Scientist: The target is a RidA family protein from Amycolatopsis: MTAFLTDDPAAADRFGLSGAAIAGGYVFAGGMALDMDTFGRLPGTDTVAAETRVVLDQIRDVVEGASGAPSGVLKATCYVSAAEHIPEMLAAFDEYFAGGPLPIRSVAVVGIAGACRVEIDVIATAGAN

The starting binder is an antibody Fv: VH: QVQLQQSGADLVRPGASVKLSCTASGFSSTNYYLHWVKQRPEQGLEWIGRIDFGSGKTKYAPKFQDKATLTADTSSNTAYLQLSSLTSEDTAVYYCGRIMYNDSWGQGTTLTVSS VL: DIVMTQSQKLMSTSVGDRVSITCKASQIVKDYLAWYQQKPGQSPKPLIYLAAYRRTGVPDRFTGSGSGTDFTLTINNVQSDDLADYFCLQNYSTPYTFGAGTKLELK

Computed backbone of the complex, before any changes:
Amino acid sequence: MTAFLTDDPAAADRFGLSGAAIAGGYVFAGGMALDMDTFGRLPGTDTVAAETRVVLDQIRDVVEGASGAPSGVLKATCYVSAAEHIPEMLAAFDEYFAGGPLPIRSVAVVGIAGACRVEIDVIATAGAN
Amino acid sequence: QVQLQQSGADLVRPGASVKLSCTASGFSSTNYYLHWVKQRPEQGLEWIGRIDFGSGKTKYAPKFQDKATLTADTSSNTAYLQLSSLTSEDTAVYYCGRIMYNDSWGQGTTLTVSS
Amino acid sequence: DIVMTQSQKLMSTSVGDRVSITCKASQIVKDYLAWYQQKPGQSPKPLIYLAAYRRTGVPDRFTGSGSGTDFTLTINNVQSDDLADYFCLQNYSTPYTFGAGTKLELK
């Protein structure tokens, strides 16, 4: 089964995208601490580490909603707006996944929308449905 | 465990105001919509509005625009529904909930408006 | 406002039966249609999202179908625990709106 999820269909129609997809036993999700109305960063993102946690929390929320169980993240593609952000982002990432299986991970330095410094996409296992 | 814990039943007089609370726990993010719904036996379920918990932005159903005020306090993970100028029509059970990703509903708060 | 019509207010059934509960939207809502179960004194329990996708923990005897304006909740092999009120919700366009509900009871 293939499903495309959003918690705000009007925003999805306006911006031409979904929040997540479920297909073939997998969840495809992304996160970005972007306020879609102002194009600024969301609250609680003063540091790169804090921004990384907000992004991963968004992803976890979606993945858990799709599976009903703790996240089974398999692969994370991490984007940062500048190379100097990498050590701080990775430290927060490592803490977030501490104690569990480590996902496949890649990091790239690219321009990111708004005032955001971190964007992460994941592929995760989906729950039974 | 994802939970939405609502404030207890309340009995109020017509013309007063009341503030109902909904405290969230176990959610992975604070950037989500929290919805409020009114239920009366003969009128069914009515969507009052929603608040973006992270930004505080609100959207209301037109019939509740002058009746309801939604606020949120991220430090306590609590959202509030304030109802003003109470009448007998406001006697109902009020639910808070999430829809779509993490569809969860509070236990409901019974409000009775009686002279 | 989009009006959600559940034409059957009350349905009588027997354990083991198959029942279908319908919901019609006054305007296109694409697939943004959810089904809820509610028992007396309880909050609504989510069953189906996006017209056809079961929430975690919902038995596979509950199936949703339809798109656009015409939607159906089908309960196969009805159990006594399935006797409840059933509501649809469109969450495509604000204000979000509910059907008036269908009560499922034993014959």

Where does it sit?

Colleague: In the model, it covers the target's N-terminal stretch, M1 to D13, the helix from D57 to S67, and a loop carrying D35 and D37. The site is rich in acidic residues, with hydrophobic spots at L5, P9 and V62. All structures and binding effects here are computed, not measured. Numbering is sequential along each chain. Binder residues are marked VH or VL; unmarked ones are the target's.

Scientist: Do VH S29D and VL Y53T weaken or strengthen the predicted grip?

Colleague: They weaken it. VH S29, in CDR-H1, rests against D57 and D61, while aspartate makes no lasting contact, plausibly through charge repulsion. In CDR-L2, VL Y53 covers M1 to A3 and hydrogen-bonds to the T2 backbone; the shorter threonine only grazes A3.

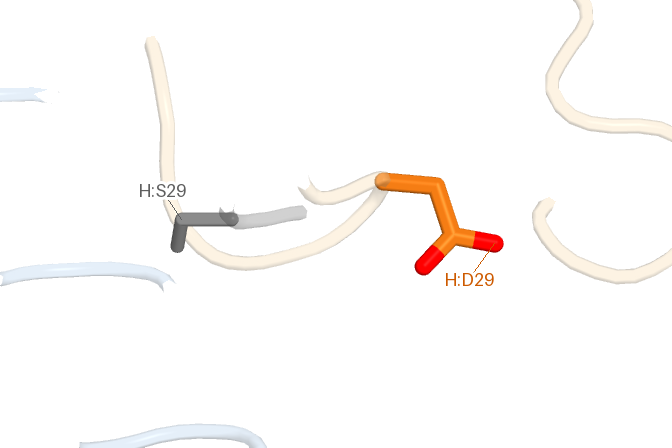
VH S29D, with the old side chain in gray overlaid on the new pose and the new one in orange; target residues, blue in close-ups, are too distant to appear. Each close-up shows one of several predicted models, with close polar atoms joined by dashes; the description keeps to bonds found in a majority of the models.

Scientist: With VH Y101R and VL Y53M, would the binder hold more firmly?

Colleague: No, less firmly, the prediction says. VH Y101, in CDR-H3, lies against L5, T6, D7 and V62. Arginine gains a salt bridge to D7 but loses T6 and a hydrogen bond to the L5 backbone. Methionine keeps M1 and A3 without bonding to T2. Adding positive charge evidently isn't enough here.

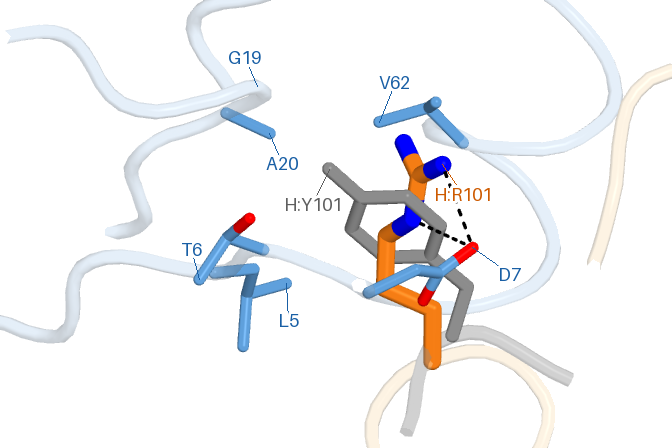
VH Y101R with target L5, T6, D7 and V62.

Scientist: Good or bad for binding: VH S29W with VL Y92E?

Colleague: Bad, as modelled. Tryptophan leaves the serine's contacts with D57 and D61 unreplaced, and neighbouring VH S28 loses R60 and D61. In CDR-L3, glutamate gives up the tyrosine's hydrogen bond to D13, an acid likely to repel it.

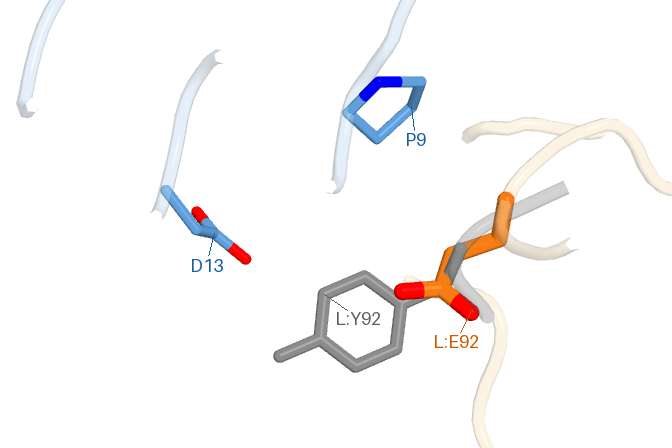
VL Y92E with target P9 and D13.

Scientist: After VH Y101T and VH N102V, is binding more or less avid?

Colleague: Apparently neither; predicted binding looks unchanged. Threonine still touches L5 and V62 and now hydrogen-bonds to D7. Valine trades the asparagine's hydrogen bonds to D61 for simple packing. Gains and losses may cancel, and the starting design stays.

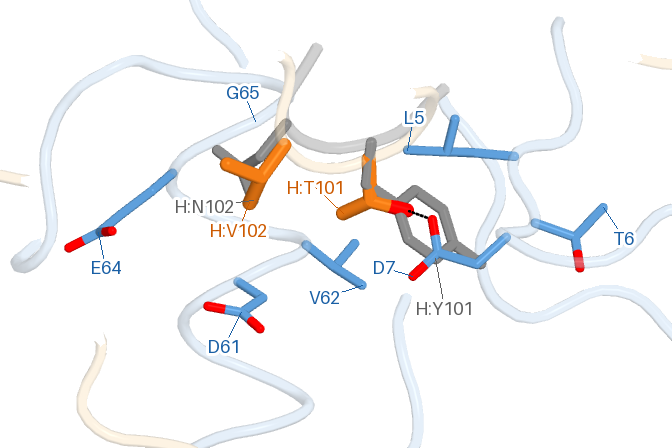
VH Y101T and VH N102V with target L5, D7, D61 and V62.

Scientist: Do VH Y101N and VL Y53F loosen or tighten the grip?

Colleague: Neither, the computed grip is essentially unchanged, so they aren't kept. Asparagine replaces the tyrosine's packing with hydrogen bonds to D7 and D61. Phenylalanine loses the T2 bond but still covers M1 and A3, so that hydroxyl seems dispensable in this variant.

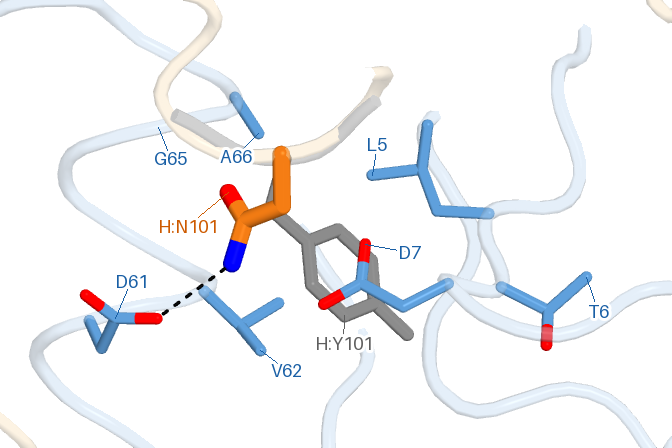
VH Y101N with target L5, D7, D61 and V62.

Scientist: Would VH S28A with VH Y101I give a firmer hold?

Colleague: Yes, a firmer one is predicted. Alanine gives up the serine's hydrogen bonds to R60 and E64 but still sits against R60 and D61. Isoleucine keeps the tyrosine's packing partners, adds G65, and bonds to D7 through its own backbone. Its branched hydrocarbon may fit well between L5 and the helix, though either substitution could account for the gain. This becomes the best design so far, and both carry forward.

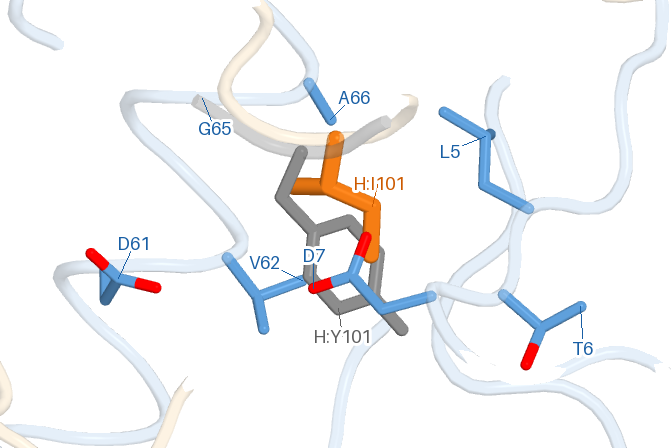
VH Y101I with target L5, T6, D7, V62 and G65.

Scientist: On that design, are VH M100W and VL Y32E good or bad?

Colleague: Very bad for predicted binding. VH M100 lightly touches T6 and D7, and VL Y32, in CDR-L1, lies against T6 and P9. The variant has no reliable modelled placement, so extra bulk and an unwelcome negative charge are only possible explanations.

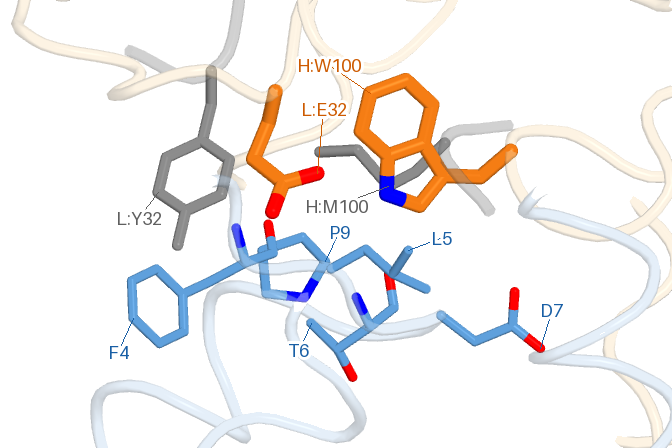
VH M100W and VL Y32E with target T6, D7 and P9.

Scientist: After VH I99G and VL Y53L, does it bind more or less avidly?

Colleague: Far less avidly, the model suggests. Leucine keeps only M1, losing A3 and the T2 bond. Glycine, like isoleucine, just brushes D7, but may leave CDR-H3 less well supported. The binder shifts, separating VH A28 from R60 and D61 and breaking the salt bridge from VH K57 to D35.

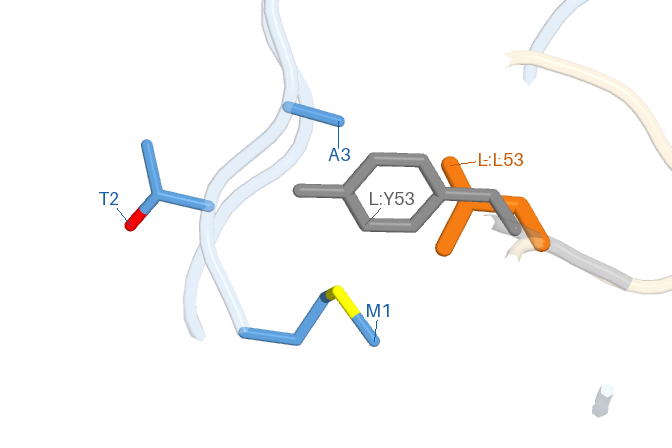
VL Y53L with target M1, T2 and A3.

Scientist: Do VH A28M and VL Y92F strengthen or weaken the grip?

Colleague: They are expected to weaken it. Methionine leaves the alanine's place against R60 and D61, and VH F27 takes up those contacts. Phenylalanine hardly reaches P9 and has no hydroxyl for D13, which also loses its salt bridge with VL K30.

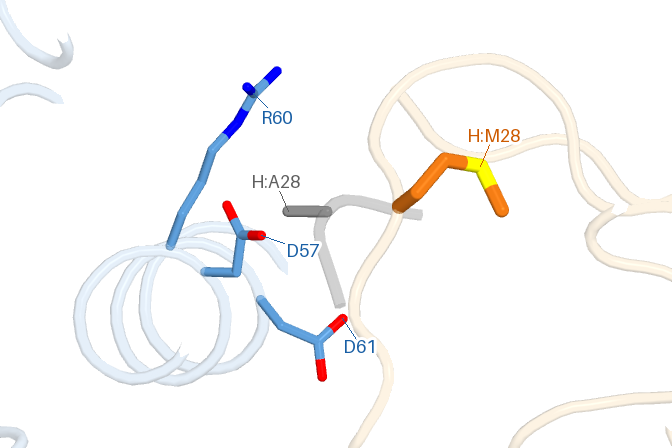
VH A28M with target D57, R60 and D61.

Scientist: Would it hold more firmly with VH N31G and VL Y96R?

Colleague: No, far less firmly in the prediction. Both positions make only glancing contacts before and after, VH 31 near Q58 and VL 96 near D7 and P9, so their own contacts explain little. VH A28 and VH S29 both lose D61, suggesting that CDR-H1 is disturbed.

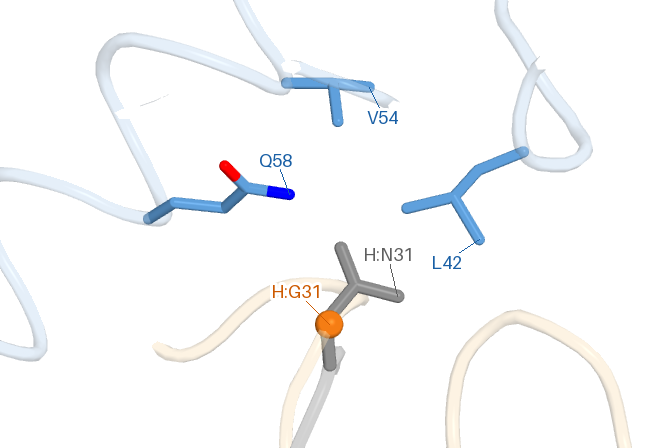
VH N31G with target L42, V54 and Q58.

Scientist: Good or bad: VH N102D with VL Y53H?

Colleague: Predicted to be very bad compared with the best design so far. Aspartate loses the asparagine's hydrogen bonds to D61 and touches G65 instead, while VH R98 loses its salt bridge to D61. Valine was tolerated in an earlier pair, so repulsion may matter more than the missing bonds. Histidine keeps M1 and A3 but drops the T2 bond.

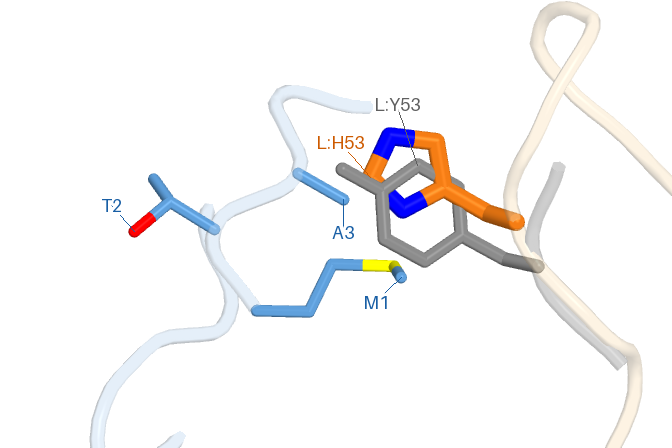
VL Y53H with target M1, T2 and A3.

Scientist: After VL Y32D and VL Y92W, is binding more or less avid?

Colleague: Much less avid, by the prediction. Aspartate loses T6 and scarcely meets P9, where tyrosine offered a broad ring. Tryptophan keeps P9 but loses the hydrogen bond to D13, and the VL K30 salt bridge goes too, perhaps disrupted by the new acid nearby.

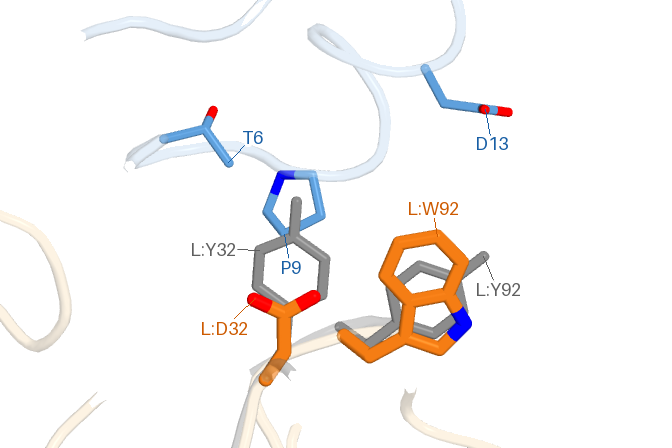
VL Y32D and VL Y92W with target T6, P9 and D13.

Scientist: Do VH G54V and VH S55T weaken or strengthen the grip?

Colleague: They strengthen the computed grip. Neither original CDR-H2 residue makes a lasting contact. Valine now meets P43, threonine brushes D35 and L42, and VH K57 adds packing against D37. Modest nonpolar bulk probably extends the interface onto this loop. Both substitutions carry forward in the new best design so far.

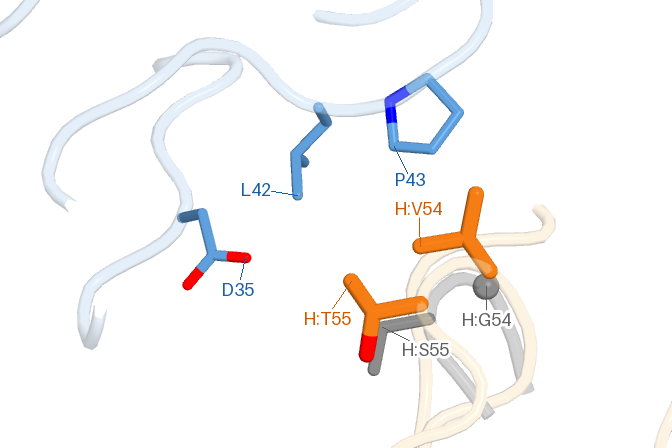
VH G54V and VH S55T with target D35, L42 and P43.

Scientist: Would adding VH I101H and VL Y32F make the hold firmer?

Colleague: No, the modelled hold is far weaker. Histidine hydrogen-bonds to D7 and D61 but loses the isoleucine's packing on T6, G65 and A66. Phenylalanine keeps T6 and P9. That points toward histidine, but only tentatively, since asparagine lost more packing at VH 101 in a variant that held level.

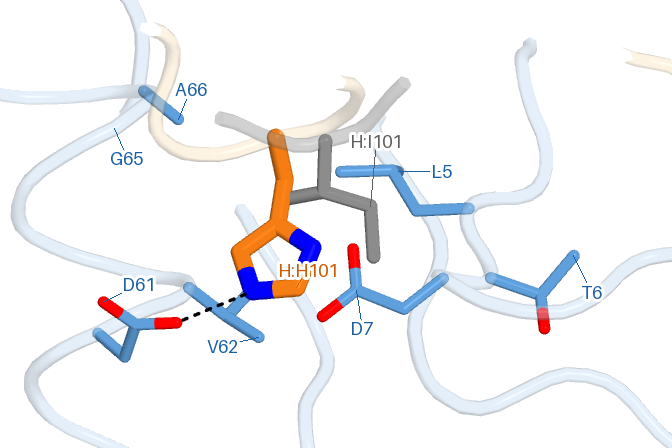
VH I101H with target T6, D7, D61, G65 and A66.

Scientist: Are VH S29F and VH R50I good or bad for binding?

Colleague: Bad, as predicted. Phenylalanine, like aspartate and tryptophan before it, finds no lasting contact where serine meets D57 and D61, suggesting a spot for something small and neutral. In CDR-H2, isoleucine removes the arginine's salt bridge to D8 and offers nothing in return.

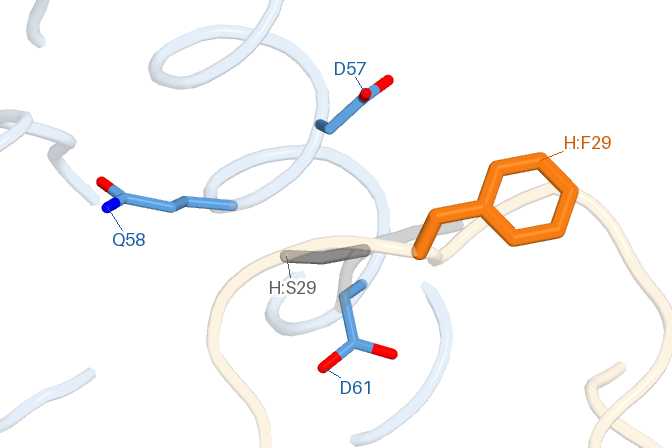
VH S29F with target D57, Q58 and D61.

Scientist: After VH F27P and VH I101L, does it bind more or less avidly?

Colleague: Far less avidly, the model indicates. Leucine keeps most of the isoleucine's contacts but misses G65 and A66. VH 27 hardly touches the target either way, yet VH A28 and VH S29 lose helix contacts, so proline may reshape CDR-H1.

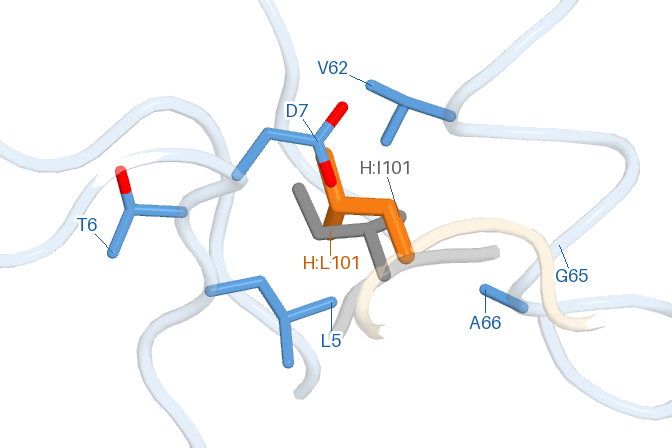
VH F27P's partner substitution, VH I101L, with target L5, V62, G65 and A66.

Scientist: Which design is best overall?

Colleague: The one with VH S28A, G54V, S55T and Y101I, predicted to bind far better than the start, with a confidently modelled interface: VH: QVQLQQSGADLVRPGASVKLSCTASGFASTNYYLHWVKQRPEQGLEWIGRIDFVTGKTKYAPKFQDKATLTADTSSNTAYLQLSSLTSEDTAVYYCGRIMINDSWGQGTTLTVSS VL: DIVMTQSQKLMSTSVGDRVSITCKASQIVKDYLAWYQQKPGQSPKPLIYLAAYRRTGVPDRFTGSGSGTDFTLTINNVQSDDLADYFCLQNYSTPYTFGAGTKLELK

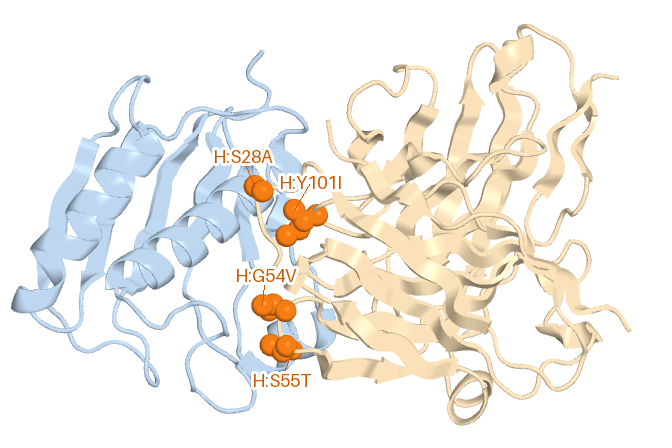
The whole final complex, with the target pale blue, the binder pale orange and the side chains that differ from the start as orange spheres.

Scientist: What does this target want from a binder?

Colleague: The predictions favor basic side chains facing its acids: VH R50 at D8, VH K57 at D35 and D37, VH R98 at D7 and D61, and VL K30 at D13. They favor aromatic rings along the N-terminal stretch, at VL 32, 49 and 53, and hydrogen-bond donors such as VL Y92 for D13 and VH Y33 for D8.

Against the helix, they favor small residues at VH 28 and 29, a neutral one at VH 102, and isoleucine at VH 101, reaching from L5 to A66. Valine and threonine at VH 54 and 55 suit the loop around P43.

They disfavor new acids near the target's aspartates, bulk at VH 28 and 29, and glycine or proline at VH 27, 31 and 99, which may support the loops. Every substitution came in a pair, so each individual preference remains an inference.